Target, a mitochondrial import inner membrane translocase subunit from Eurotiomycetidae: MDSQIDVGKLNEADRREVQQFVATEAQKAALQSNVHQLTDMCWKKCVTGKVSGGTLDRNEESCAQNCVDRWIDTSTAVLKHLDKLRGH

Starting minibinder, 82 residues: PSREEVIEEAKEEIRELLEEYVPDEEDREEIMKAVNIIFDPNSSEEEFIRGVKKLFFYALKYPGAIDKILDILFEVNAFLNQ

Here is the predicted structure of the unmutated complex.
Amino acid sequence: MDSQIDVGKLNEADRREVQQFVATEAQKAALQSNVHQLTDMCWKKCVTGKVSGGTLDRNEESCAQNCVDRWIDTSTAVLKHLDKLRGH
Amino acid sequence: PSREEVIEEAKEEIRELLEEYVPDEEDREEIMKAVNIIFDPNSSEEEFIRGVKKLFFYALKYPGAIDKILDILFEVNAFLNQ
């Protein structure tokens, strides 16, 4: 770890760069946390048996797809973030 | 490097991690289709949303792999759109 991470001793440009990096990492972590919440919710809703690591059957797969579809339809923040990748 | 070059490099990196973490070839192909749609500037909003839905469906089956894909997508977005 670099001892130069003491933000209080950085000049203004360097401080801004560190703050940008921290904000970017927080946004990435928040997106991944949202995905983990989605997977946990949909798994618990759709996979009611005691299966770990196996494949989903046809009914579980349909349930999971619908669960994801509804979550994505209501998740404007995730869509806004990923939409930037299309180049508009 | 151009936008297209950055995107193609990211897609190749994603293909490599899918070979490592997603054993089912059909699933790897479907995940790559979703990635291609998400990067496609010519896709409609409806096509884009379907691609995102497909990608996140596979987060249920392969959460570790999808986390790594999201890392790559976020890094590409930060590089291209800052």

The site is largely helical, with hydrophobic target residues such as V35, V68, I72 and L85 lying among charged ones such as K28, E61, D73 and R86. The binder faces it mainly with helices 3 and 4. All structures and binding outcomes here are computed predictions, not measurements. Each design is compared with the parent sequence, the best one so far.

## F57Y

Problem: What does adding a hydroxyl to a helix 3 ring do?

Solution: F57Y scores about level with the parent sequence, which stays. Phenylalanine lies against target E61, A64 and Q65, and tyrosine keeps the latter two contacts. The hydroxyl seems tolerated but adds no advantage.

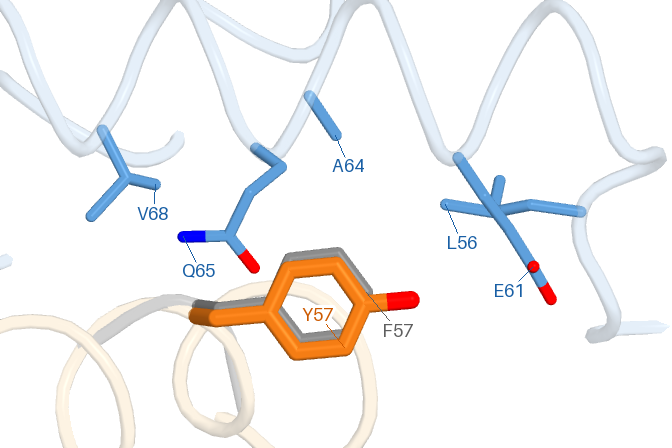
F57Y near target E61, A64 and Q65, with the old side chain gray, the new one orange and target residues blue. In every panel, a dashed line is a polar contact in that particular model; the text counts only contacts that most of the models share.

## D40Y

Problem: What if a loop aspartate becomes aromatic?

Solution: D40Y scores about the same and is not kept. Either side chain only grazes target R86, so this position probably has little say in the interface.

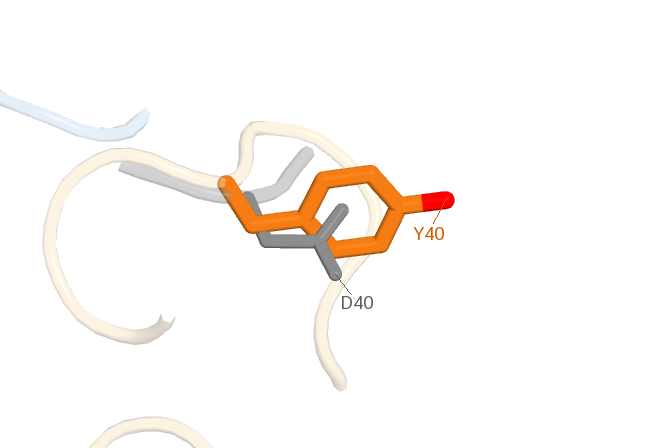
D40Y, with no target residue close enough to draw.

## L60I/F74V

Problem: How do beta-branched side chains fare on helices 3 and 4?

Solution: L60I/F74V scores far above the parent sequence and replaces it. Isoleucine retains target T39, A64 and V68 while exchanging C42 for W43. Valine keeps the old ring's contacts with target Q27, K28 and H81 and adds L31. Both reach new hydrophobic partners, which may improve the fit, but neither mutation can be credited alone.

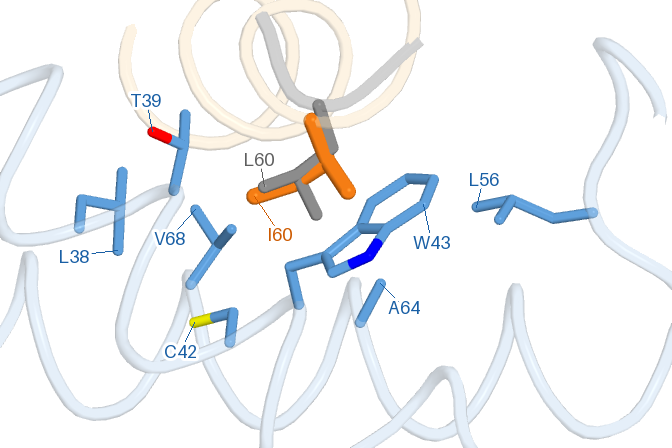
L60I among target T39, C42, W43, A64 and V68.

## K53H

Problem: Can histidine stand in for lysine on helix 3?

Solution: K53H scores far below the parent sequence and is dropped. Histidine still touches target D69 and I72, even hydrogen bonding to D69, but lysine's salt bridge to target D73 disappears. A shorter, mostly neutral side chain probably serves this acidic patch poorly.

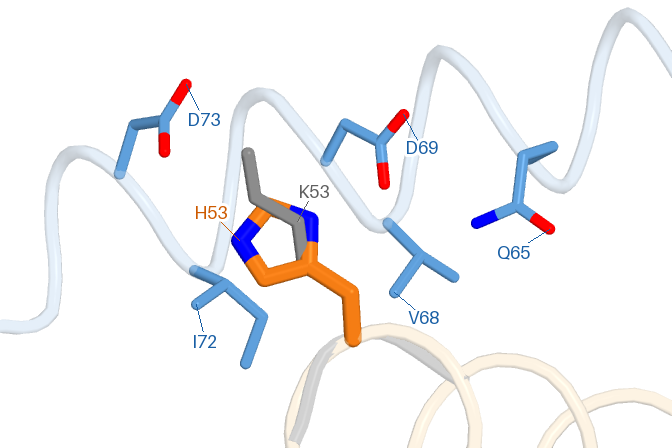
K53H beside target D69, I72 and D73.

## F57L

Problem: Does binder position 57 distinguish a ring from an aliphatic chain?

Solution: F57L scores far below the parent sequence, so phenylalanine stays. Leucine keeps target A64 and Q65 and loses E61. Tyrosine loses that contact without penalty, so the contacts alone do not explain the drop; a broad, flat ring may be what matters.

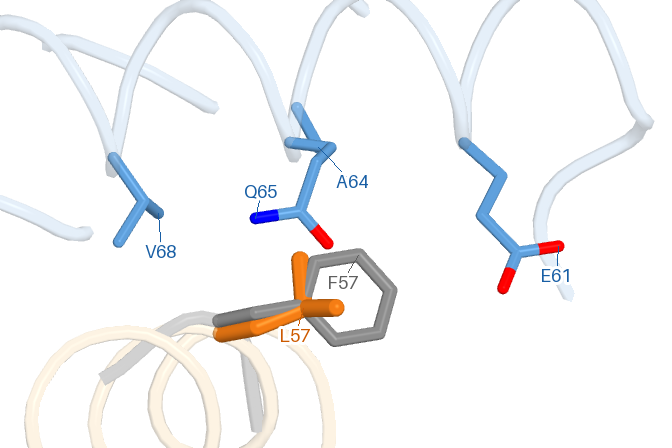
F57L near target E61, A64 and Q65.

## K61M/E75H

Problem: What happens when two charged binder residues are replaced together?

Solution: K61M/E75H scores below the parent sequence and is set aside. On helix 3, methionine trades a salt bridge with target E61 for contact with target L56. On helix 4, histidine gives up the bridge to target K28, instead touching target T24 and hydrogen bonding to E25. The lost charge pairs may be the cost, although binder D71 now bridges to target K28.

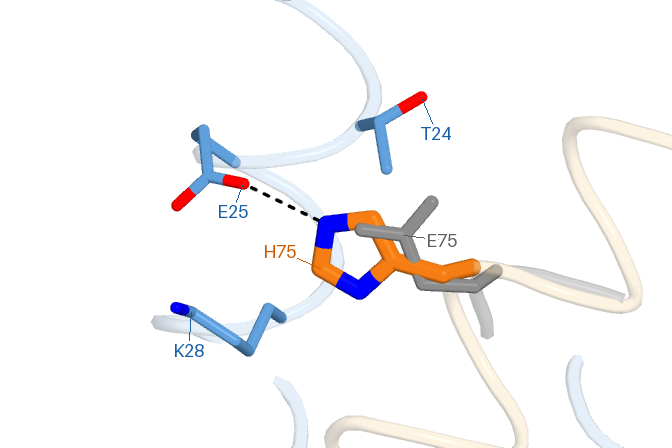
E75H with target T24, E25 and K28.

## E75W

Problem: How does a large aromatic do at binder position 75?

Solution: E75W scores below the parent sequence, and glutamate remains. Tryptophan rests against target F21, T24 and E25, removing the repulsion with E25 but also this position's salt bridge to target K28. Binder D71 again picks up that lysine, apparently without making up the loss.

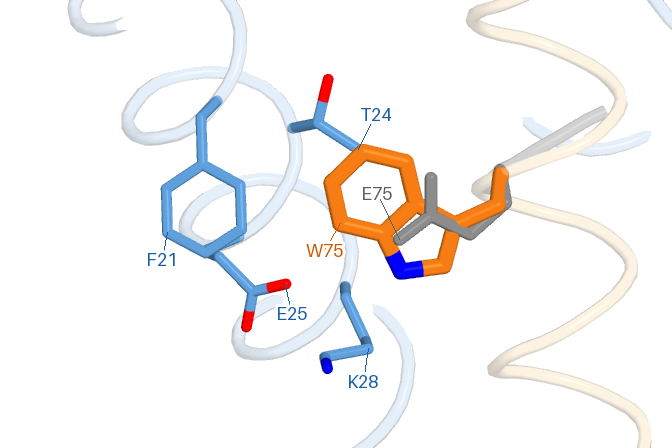
E75W beside target F21, T24, E25 and K28.

## G51A

Problem: Does a methyl group at a helix 3 glycine matter?

Solution: G51A scores on a par with the parent sequence and is not adopted. Alanine generally favors helices, but neither residue holds a lasting target contact. Elsewhere, binder A78 gains target T24 while binder V52 loses target I72.

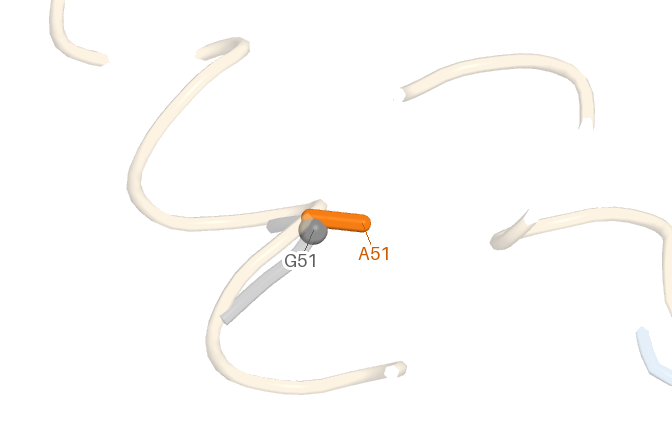
G51A, with no target residue within drawing range.

## I38E/K53H

Problem: What if K53H comes with a new acid on helix 2?

Solution: I38E/K53H scores far below the parent sequence and is discarded. It cannot be placed reliably on the target, so its contacts are unknown. In the parent, binder I38 touches target L85 and binder K53 pairs with target D73. K53H alone already causes a large drop, leaving the role of I38E unclear.

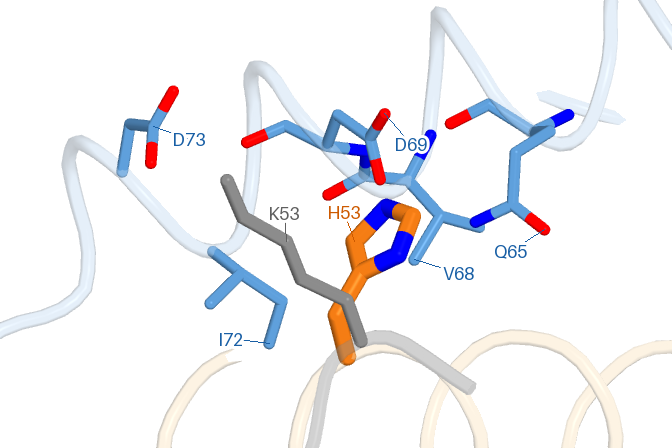
K53H laid onto the parent's pose, near target D69, I72 and D73.

## F48K

Problem: What follows from exchanging a helix 3 ring for a positive charge?

Solution: F48K scores above the parent sequence and is carried forward. Phenylalanine lies against target L82, D83 and R86; lysine keeps R86 and hydrogen bonds to the target's L85 backbone. Binder E45 gains a salt bridge to target R86 and a hydrogen bond to H88, while binder R3, P41 and S43 lose their hydrogen bonds to this region. The rearranged polar network may suit the target's C-terminal end better.

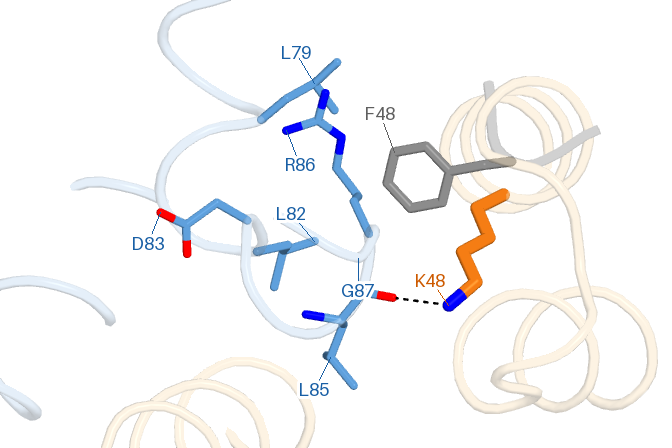
F48K near target L82, D83, L85 and R86.

## F56I

Problem: How does a smaller hydrophobe fare in the middle of helix 3?

Solution: Scoring above the parent sequence, F56I becomes the new parent. Isoleucine keeps target V35 and L38 and touches V68 in place of I72 and V78. Binder I49 also regains target L79, suggesting that less bulk lets the helix settle more comfortably.

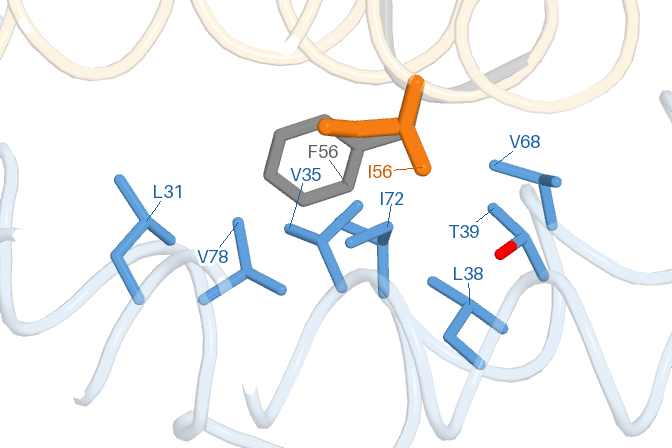
F56I among target V35, L38, V68, I72 and V78.

## D71E

Problem: Does the length of this helix 4 acid count?

Solution: D71E scores about even, leaving the parent sequence unchanged. Both acids lean on target K28 and hydrogen bond to target Q32, so extra reach seems to offer nothing new.

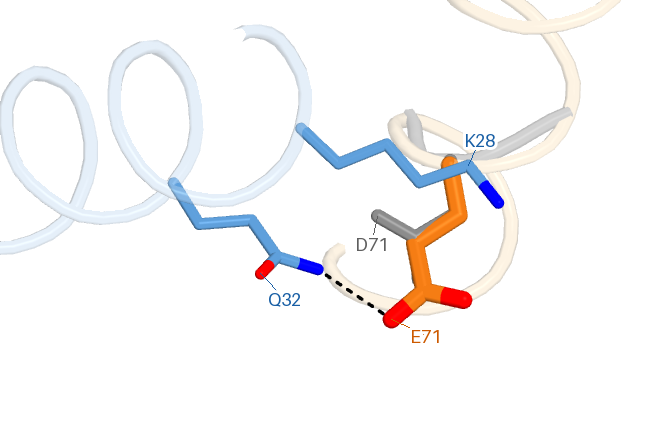
D71E with target K28 and Q32.

## K48Y/V52F

Problem: What do two added rings do to helix 3?

Solution: K48Y/V52F scores below the parent sequence and is not kept. Tyrosine touches target R86 but lacks lysine's hydrogen bond to the target's L85 backbone. Phenylalanine adds target L82 to valine's contact with L79. Meanwhile binder E45 loses its bond to target H88. The polar losses may outweigh the added packing, though the two mutations cannot be separated.

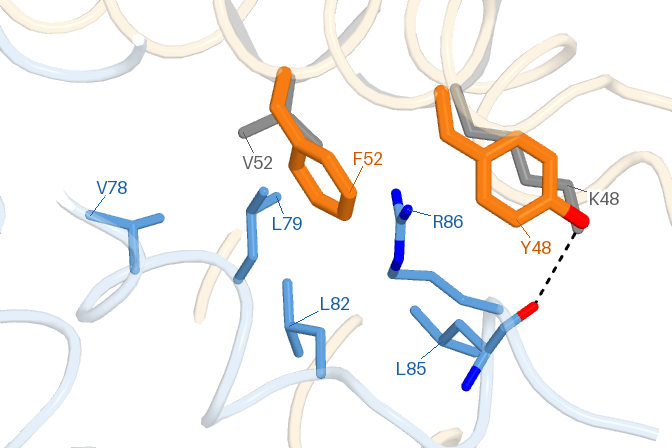
K48Y/V52F near target L79, L82, L85 and R86.

## L80F

Problem: What about more bulk near the end of helix 4?

Solution: With L80F the design scores much like the parent sequence, so leucine stays. Both side chains rest on target K84 and L85, and the ring finds no further partner.

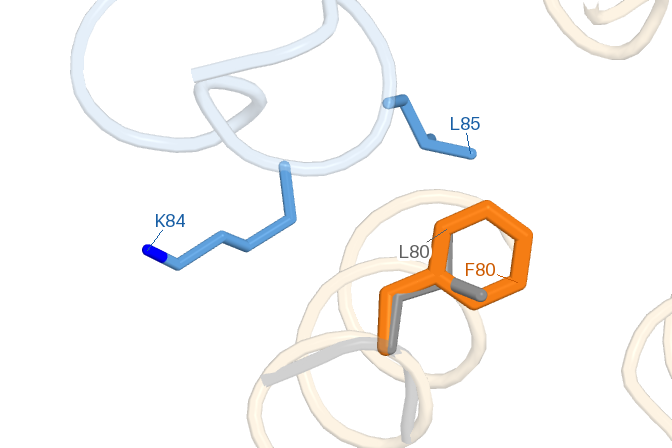
L80F beside target K84 and L85.

## L70M

Problem: Is methionine interchangeable with leucine at binder position 70?

Solution: L70M scores far below the parent sequence and is dropped. Leucine reaches from helix 4 to target L31 and V35, whereas the mutant has no dependable placement. A compact, branched shape may be needed, but there are no new contacts to confirm this.

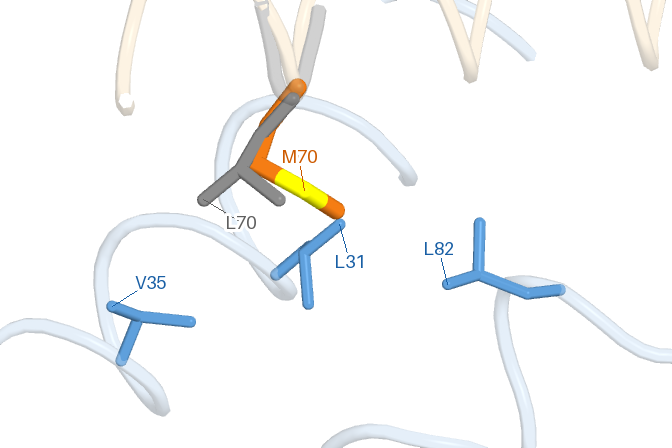
L70M laid onto the parent's pose, near target L31, V35 and L82.

## K61N

Problem: How does a neutral amide do at binder position 61?

Solution: K61N scores far below the parent sequence, so lysine remains. The salt bridge to target E61 vanishes, asparagine finds no stable partner, and binder K53 and K54 lose their hydrogen bonds to target Q65. K61M/E75H also lacks the bridge yet falls less against its own parent, so side-chain reach may matter alongside charge.

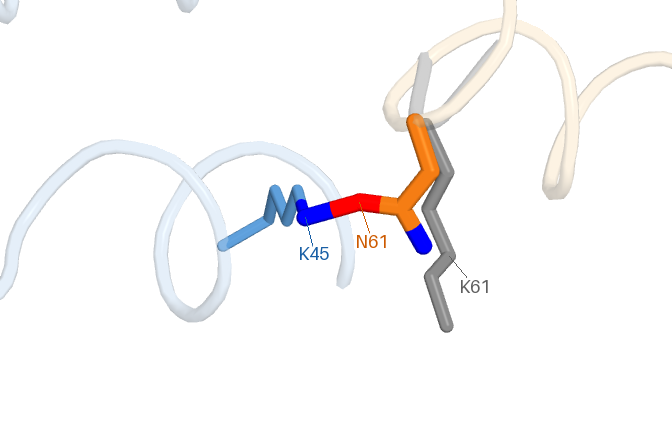
K61N near target K45, with the old binder laid onto the new pose.

## F57V/D67Q

Problem: What comes of pairing valine on helix 3 with glutamine on helix 4?

Solution: F57V/D67Q scores far below the parent sequence and is set aside. Valine keeps target A64 and Q65 but swaps E61 for V68, and binder K61 loses its salt bridge. Glutamine still touches target Q32 but lacks aspartate's hydrogen bonds to Q32 and H36. Losing the ring echoes F57L, though either mutation could contribute.

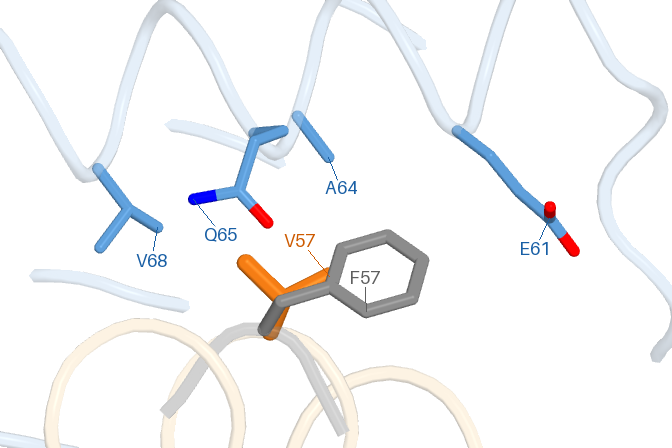
F57V with target E61, A64, Q65 and V68.

## K53Y

Problem: Can tyrosine serve at binder position 53?

Solution: K53Y scores far below the parent sequence, which stands. No trustworthy complex emerges for the mutant. Lysine lies along target D69 and I72 and pairs with D73; tyrosine cannot supply that charge, which supports the inference from K53H.

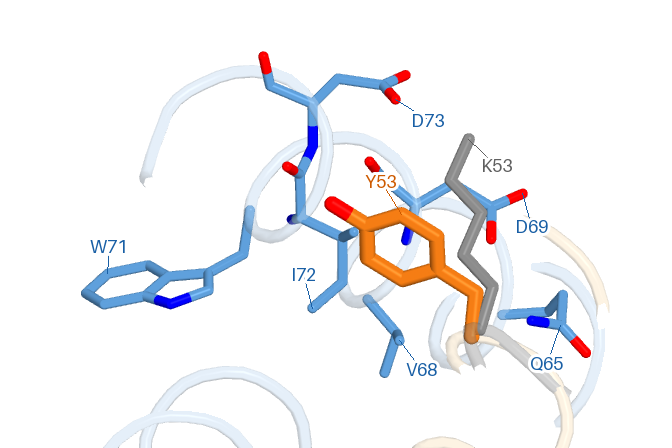
K53Y laid onto the parent's pose, near target D69, I72 and D73.

## What this target wants

The best design carries F48K/F56I/L60I/F74V and scores far above the start, with a confidently predicted interface: PSREEVIEEAKEEIRELLEEYVPDEEDREEIMKAVNIIFDPNSSEEEKIRGVKKLIFYAIKYPGAIDKILDILVEVNAFLNQ

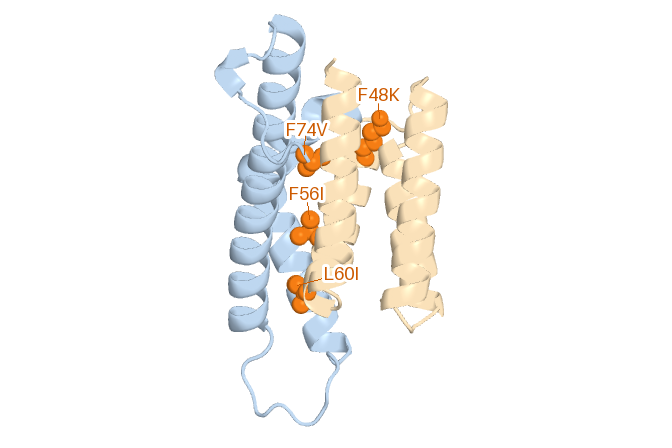
The final complex, with the target pale blue, the binder pale orange and the mutated side chains as orange spheres.

The predictions favor branched aliphatic side chains at the center: binder I56 against target V35, L38 and V68, binder I60 against target T39 and W43, and binder L70 and V74 around target L31. Binder position 57 instead prefers a ring, phenylalanine or tyrosine, over target A64 and Q65.

Around that center, they favor complementary charges and hydrogen bonds. Binder K53, K61, E75 and E45 pair with target D73, E61, K28 and R86, respectively, and binder K48 bonds to the target's L85 backbone.

For predicted binding, avoid rings at binder positions 53 and 75, a short neutral residue at 61, an aliphatic one at 57 and methionine at 70. The mutations tried at 40, 51, 71 and 80 make little difference.